# Shaping a nanobody against a peptidase C39-like domain

The target was a peptidase C39-like domain-containing protein, possibly a single domain of it: MFAKATILISALLSATLAYPLFKQCDSAWGNNQLGTSSVTICKAGCLMSSMSMIINDCHKTIDGKASNPGTLNAWLRGHGGYVSGDLFVWGSVAPFGLSFVGFSSNDADIKNHFNQGHAVILNVNKGGHYVLMTGHSSSGYNAEVVKAGIYKRPAGCSSVLATVQSEAFLE

The starting binder was a nanobody: QVQLVESGGGLVQSGDSLRLSCTASGRISSFQNVGWYRQAPGKRRELVADIFVDGSTLYADSVKGRFTISRDNTKDTVYLQMNSLKPEDTAVYYCNAGTSARPRQYWGKGTQVTVSS

Modelled complex:
């Protein structure tokens, strides 16, 4: 069982420049059923939890509440966000203004998308885990990346900037 | 609990084509993604191609334009069509089926592909 890696970079030290950090196993949602499957958010919700941080960063509400793993999981159940119980549908979050661009397995391409301000979810640990990309020059890109899913973000999201070329990505 | 069985490997000449099949003992549509990895002697296992539940695909740069992944849900099978094979494509090819959850990742036993020059 691989450890979860939630990478937070606060190199620019502005609270508006960092994703919210949601622990997958937080008692507020960790024991909730993931989708309609037999497992919990704590045990299997790494991809969905990463997505909830992106939605929160973009100041989008879910049924009038802040986005977190609990609120997003509940919303996805009712809006076609899962197939086969707990398989996240990458395009299902379009109502929150997140346009799925596609996948990449090329390190330079992934970094380029991140530097453009796209939200990037990394698949790491030989494909066994998903984490939100928060940087790539110091501590933010420290797992062996297999592939990434990439979203174009709507206007109004906070910038989550890597320390690499940080002035180029400040808003 | 789910078995993935690869077939279609073999010995071919440089420039030849080969089609690999990966058949699941359960529904292939029950996975977030099904794809192919390969491992050459002395090298790390690397992603070759992936097909996701929504039909989107991903290819390693080294195989783009030469390899095509496809899925037939009625046969619970994922295919890898490999064209213009090079000696560098020589490896054991493994089928992998993943979920959004860590403990439900499945691997086949692999099929050997050997491309002679």
């Amino acid at each position: 069982m691989f450890a979860k890696a939630t990478i937070l970079i606060s190199a620019l030290l502005s609270a508006t420049l960092a994703y919210p950090l949601f622990k997958q196993c937080d008692s507020a949602w960790g024991n909730n059923q993931l989708g309609t499957s037999s497992v919990t958010i704590c045990k299997a919700g790494c991809l969905m939890s990463s997505m909830s941080m992106i939605i929160n960063d973009c100041h989008k509400t879910i049924d009038g509440k802040a986005s977190n793993p609990g609120t997003l999981n509940a919303w996805l159940r009712g809006h076609g966000g899962y197939v086969s119980g707990d398989l996240f549908v990458w395009g299902s979050v379009a109502p929150f203004g997140l346009s799925f661009v596609g996948f990449s397995s090329n390190d330079a391409d992934i970094k380029n998308h991140f530097n453009q301000g796209h939200a990037v979810i990394l698949n790491v640990n030989k494909g066994g885990h998903y984490v939100l990309m928060t940087g790539h020059s110091s501590s933010g890109y420290n797992a062996e990346v297999v592939k990434a899913g990439i979203y174009k973000r709507p206007a109004g999201c906070s910038s989550v900037l890597a320390t690499v070329q940080s002035e180029a990505f400040l808003e | 609990q789910v078995q993935l069985v690869e077939s279609g490997g073999g010995l071919v000449q440089s420039g030849d084509s080969l089609r690999l099949s990966c058949t699941a003992s359960g529904r292939i549509s029950s996975f977030q993604n099904v794809g192919w990895y390969r491992q050459a002697p002395g090298k790390r296992r690397e992603l070759v191609a992936d097909i996701f539940v929504d039909g989107s695909t991903l290819y390693a740069d080294s195989v783009k334009g030469r390899f095509t992944i496809s899925r037939d849900n009625t046969k619970d099978t994922v295919y890898l069509q490999m064209n213009s094979l090079k000696p560098e494509d020589t490896a054991v090819y493994y089928c992998n089926a993943g979920t959004s959850a860590r403990p439900r990742q499945y691997w086949g036993k692999g099929t050997q592909v050997t491309v002679s020059s």

Residues are numbered sequentially along each chain, without an antibody numbering scheme. All structures and binding effects were computed rather than measured.

The site included a target loop running from V83 to W90, strands carrying F100, F103, Y130 and K147, and helical residues A44 and L47. The nanobody approached it with its three binding loops, or CDRs. CDR1 lay along target S84, L87 and F88, CDR2 covered target F103 and K147, and CDR3 reached from target A44 to H129. The nanobody's framework also met the target at N106, E144, V146 and K147.

Each trial mutated the working design, meaning the best design up to that point.

## CDR2 and the target's aromatic strand

Following S56→N, the binder was predicted to hold the target much more tightly. The CDR2 serine had only grazed target F103, whereas asparagine rested against both F100 and F103, perhaps because its longer, flat amide suited the rings. Nearby, binder D54 gained a hydrogen bond to the backbone of target W90, while binder S100 lost contact with target L47. The mutation entered the working design.

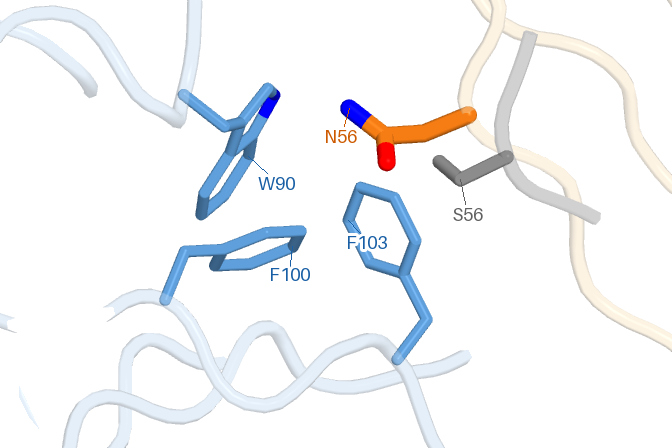
S56→N beside target W90, F100 and F103, with the old side chain in gray, the new one in orange and target residues in blue. The close-ups each come from a single predicted structure, whose polar contacts are dashed; the text follows the consensus of the predictions, so the two can differ.

With F52→M in place, predicted binding fell, so F52 stayed. Methionine at this CDR2 position touched target F103 and K147, just as phenylalanine had, so the contacts alone did not explain the drop. A rigid ring may have fitted those neighbors better than a flexible chain.

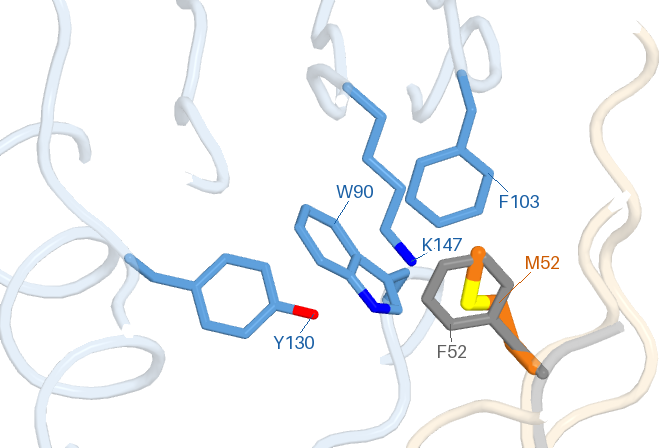
F52→M among target W90, F103, Y130 and K147.

## CDR1 and CDR3 around target A44 and L87

As a variant of the working design, F31→L + A101→S was modelled as about equally effective, and it was not kept. In CDR1, either side chain at position 31 only brushed target L87. In CDR3, alanine had sat against target A44, while serine made glancing contact with V39, K43 and A44. Both positions may have been tolerant, though opposing effects could have cancelled.

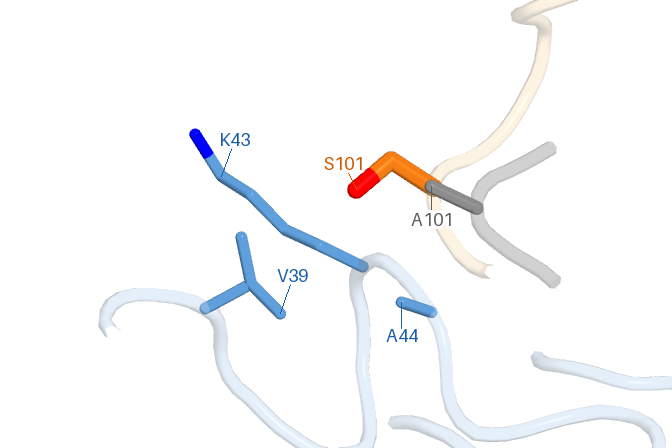
A101→S near target V39, K43 and A44.

Against the target, the S100→W form was predicted to perform worse than the working design. Tryptophan kept this CDR3 position's hydrogen bond to the backbone of target D86 and added packing against A44, L47, D86, L87, F88 and Y130. Over in CDR2, however, binder N56 lost touch with target F100. The bulky ring may have shifted the nanobody at a cost that outweighed its new contacts, and serine was retained.

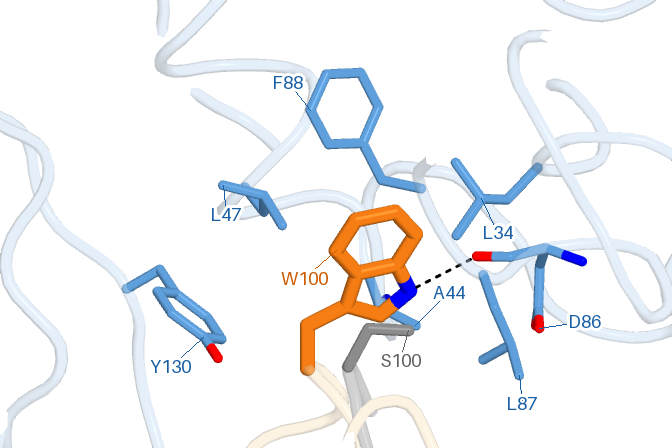
S100→W with target A44, L47, D86, L87, F88 and Y130.

## Opposite target K147

When the binder took on D50→N, its predicted engagement with the target was severely impaired. Aspartate in CDR2 had formed a salt bridge with target K147, and the variant could not be placed on the target with confidence. Asparagine has nearly the same shape but no charge, which pointed to the charge pairing as the important loss.

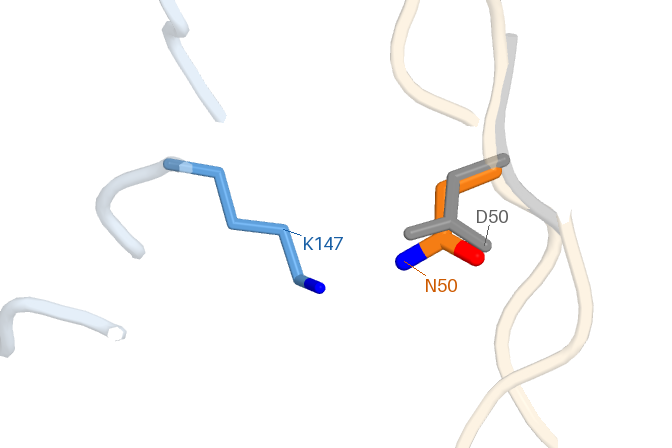
D50→N and target K147.

Following D50→H, the binder was expected to bind far less tightly. Again, no reliable bound arrangement emerged. Histidine is bulkier than aspartate and mostly uncharged at neutral pH, so it probably made a poor partner for the target's positive lysine.

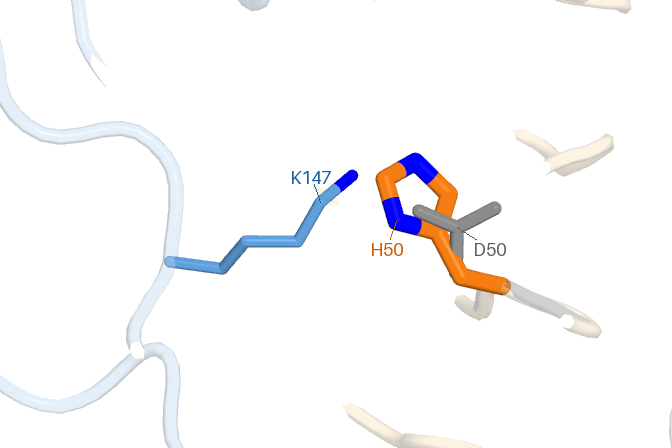
D50→H beside target K147, with the variant laid onto the earlier design's pose.

With D50→P + N56→Y in place, computed binding dropped steeply. The pair replaced both the salt bridge partner of target K147 and the asparagine lying against target F100 and F103. Proline also restricts the backbone, and tyrosine needs more room. The complex was too uncertain to interpret, and the mutations' effects could not be separated. The working design kept D50 and N56.

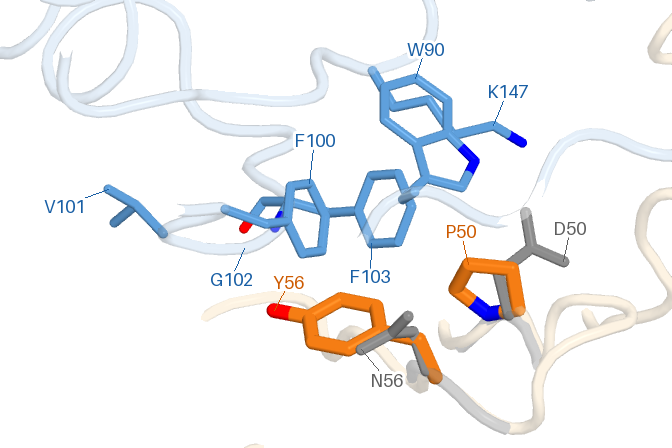
D50→P + N56→Y overlaid on the earlier design's pose, near target W90, F100, F103 and K147.

## Along target F100 to S105

The N56→T variant was a weaker predicted binder than the working design and was set aside. Threonine still met target F103 but no longer reached F100, and binder D54 lost its hydrogen bond to the backbone of target W90. Elsewhere, binder L47 gained contact with target V146, and binder Q105 swapped a backbone hydrogen bond from target G127 to K126. Like the original serine, threonine may have been too short to span both rings.

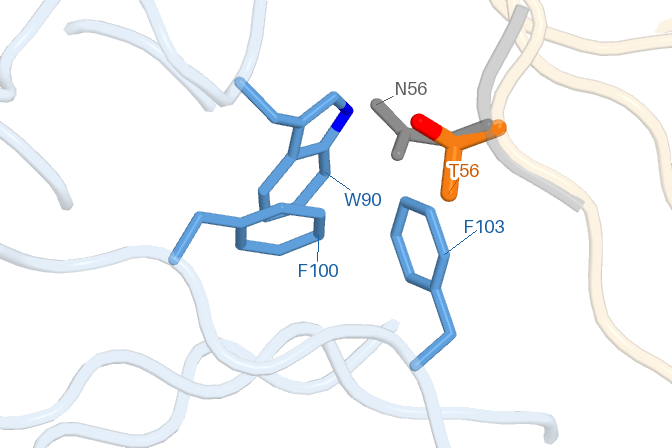
N56→T next to target W90, F100 and F103.

The L58→I form performed far worse than the working design in the prediction. Both CDR2 side chains lay against target F103, S104, S105 and K147, and binder F52 even gained contact with target W90, so the contacts offered no clear cause. Isoleucine branches closer to the backbone than leucine, a shape this surface may have accommodated poorly.

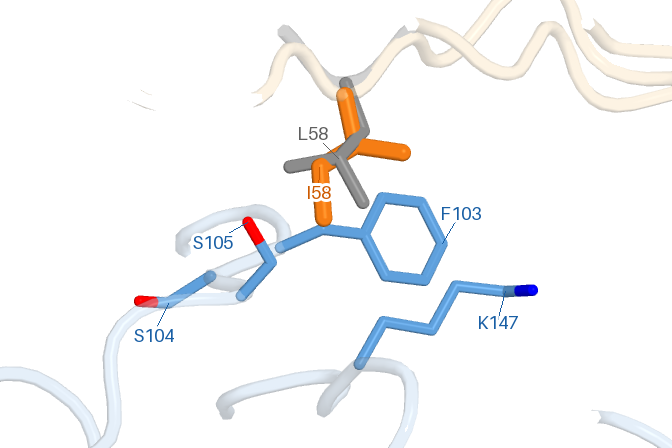
L58→I against target F103, S104, S105 and K147.

Once the binder carried L58→I + Y59→R, its modelled engagement was greatly impaired. This time isoleucine kept target F103 and K147 but lost S104 and S105. Position 59 only skimmed target S105, whether tyrosine or arginine. Given the previous trial, isoleucine could have accounted for the decline, and arginine did not rescue it. Neither was carried forward.

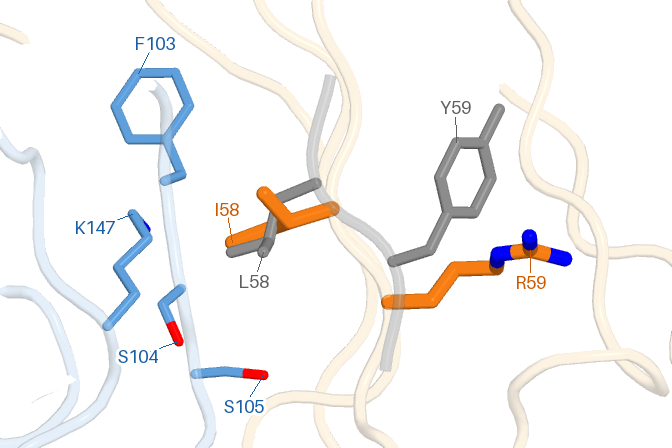
L58→I + Y59→R alongside target F103, S104, S105 and K147.

## Near the target's W90 and G127

Following F52→R + D54→I, the binder was predicted to bind far more weakly, and the pair was dropped. Binder F52 had rested on target F103 and K147, while D54 had hydrogen-bonded to the backbone of target W90. The variant's placement was too doubtful to reveal new contacts. Arginine may have been repelled by the target's lysine, and isoleucine's side chain cannot form hydrogen bonds, so either could have contributed.

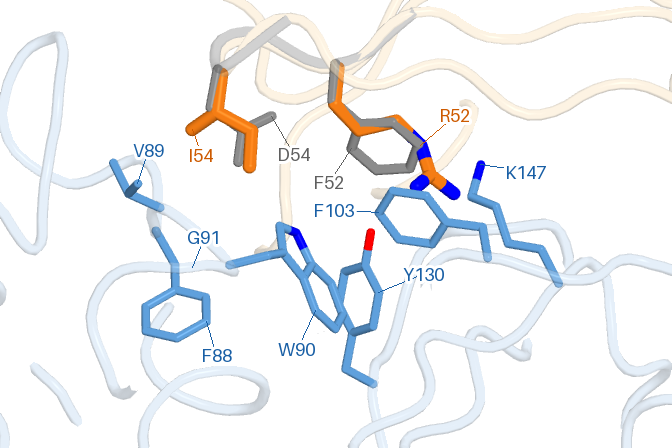
F52→R + D54→I laid onto the earlier design's pose, with target V89, W90, F103 and K147.

With Q105→L in place, predicted binding stayed about level. The CDR3 glutamine had touched target G127 and hydrogen-bonded to its backbone, while leucine spread across K126, G127 and G128. The broader packing may have offset the missing bond. The working design retained glutamine.

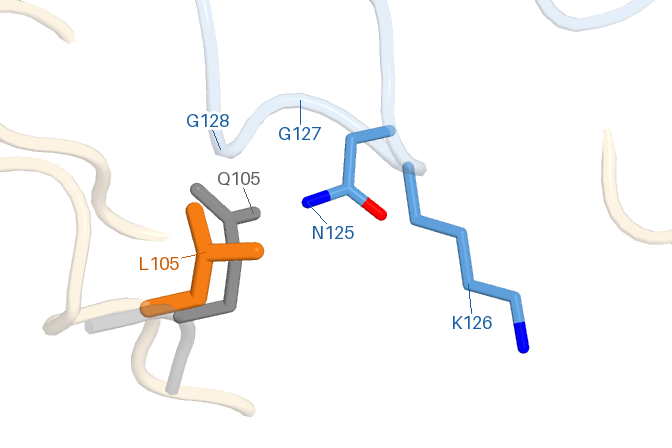
Q105→L beside target N125, K126, G127 and G128.

## Across the CDR2 face

As a variant of the working design, V53→P + L58→V was a much weaker predicted binder. Proline preserved position 53's contacts with target V83 and L87, but the shorter valine at 58 reached only F103 and S104, giving up packing on S105 and K147. Binder L47 gained contact with target V146, and binder Y59 gained a backbone hydrogen bond to target S105. Valine branches early, like isoleucine, which fitted a preference for leucine's shape, although proline may have shared the blame. Both were discarded.

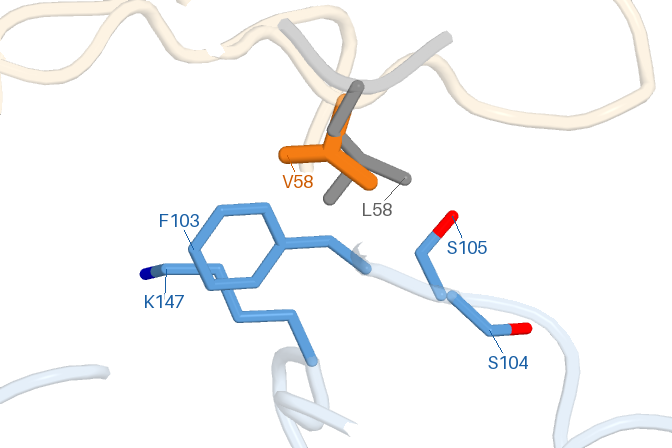
L58→V with target F103, S104, S105 and K147.

Against the target, the F52→K + N56→Y form was computed to fare far worse than the working design, and it was not adopted. No dependable complex showed what replaced the old contacts with target F100, F103 and K147. Lysine would have traded a ring for a positive charge near K147, and tyrosine may have crowded the target's phenylalanines, but neither was tested alone.

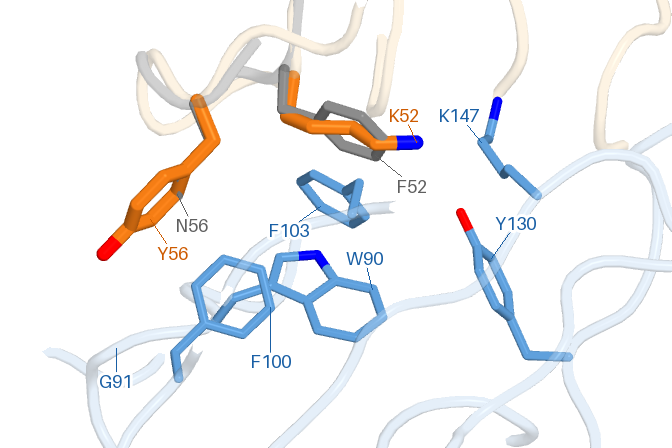
F52→K + N56→Y superimposed on the earlier design's pose, near target W90, F100, F103 and K147.

## The patch around target L47 and F88

When the binder took on Q32→F, its predicted engagement was enhanced. The CDR1 glutamine had leaned on target L87 and hydrogen-bonded to the backbone of F88. Phenylalanine gave up that bond but settled among target L47, L87, F88, W90 and Y130, and binder F52 gained contact with W90. Covering this largely hydrophobic patch plausibly repaid the lost bond. F32 joined N56 in the working design.

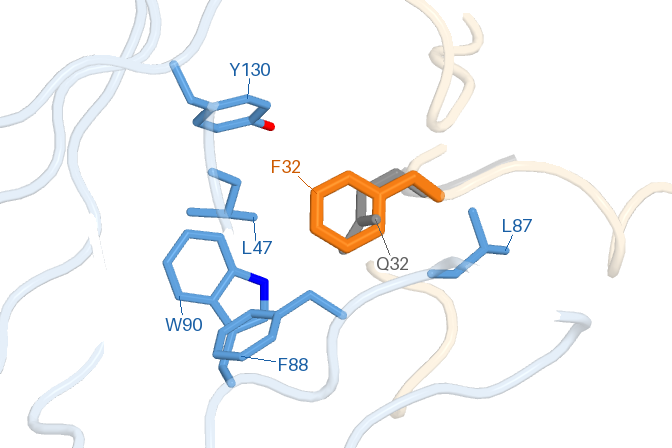
Q32→F among target L47, L87, F88, W90 and Y130.

Following F32→A + S100→D, the binder was predicted to bind more tightly still. Alanine surrendered the ring's packing and only grazed target L87. Meanwhile, where serine had lightly touched target A44, D86 and L87, aspartate lay against L47 and hydrogen-bonded to the backbone of F88. Binder F52 lost target W90, and binder Q105 lost its contacts with target G127.

CDR3 now bonded to the same target residue that binder Q32 once had, and alanine may have made room for it. Neither mutation was isolated, so the credit belonged to the pair, and both entered the working design.

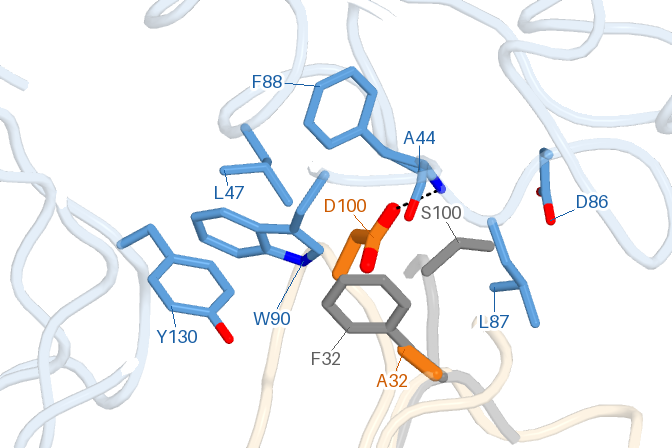
F32→A + S100→D near target A44, L47, D86, L87, F88, W90 and Y130.

## Back at target K147

With D50→Q in place, modelled binding fell, so D50 remained. Glutamine touched target K147 and hydrogen-bonded to it, but the salt bridge was gone, and binder Y37 lost contact with target V146. A neutral hydrogen bond seemed to be only a partial substitute for the charge pair.

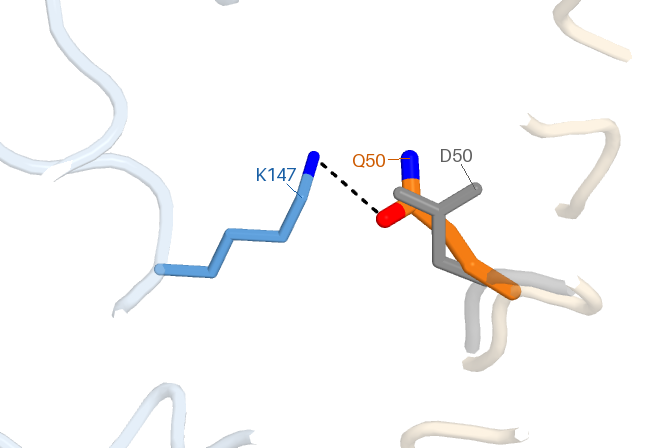
D50→Q facing target K147.

## What this target wants from a binder

The best design overall carried Q32→A + S56→N + S100→D and was predicted to bind far better than the starting nanobody: QVQLVESGGGLVQSGDSLRLSCTASGRISSFANVGWYRQAPGKRRELVADIFVDGNTLYADSVKGRFTISRDNTKDTVYLQMNSLKPEDTAVYYCNAGTDARPRQYWGKGTQVTVSS

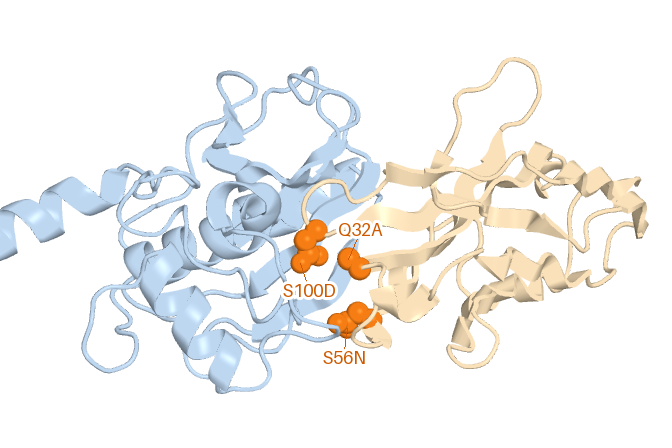
The final complex, with the target in pale blue, the binder in pale orange and side chains that differ from the start as orange spheres.

The predictions favored a closely fitted CDR2: a negative aspartate at 50 for target K147, an aromatic phenylalanine at 52 against target F103, asparagine at 56 across target F100 and F103, and leucine at 58 along target F103 to S105. Around target L47 and F88, a hydrophobic ring at binder position 32 helped, but a small residue there paired with aspartate at 100 did better. Binder positions 31, 101 and 105 appeared more forgiving of the few changes tried.

The predictions argued against removing the charge at binder position 50, replacing the ring at 52 with a flexible chain, shortening 56, using an early-branching side chain at 58, or putting tryptophan at 100. On this surface, they favored matching charge and shape over simply adding contacts.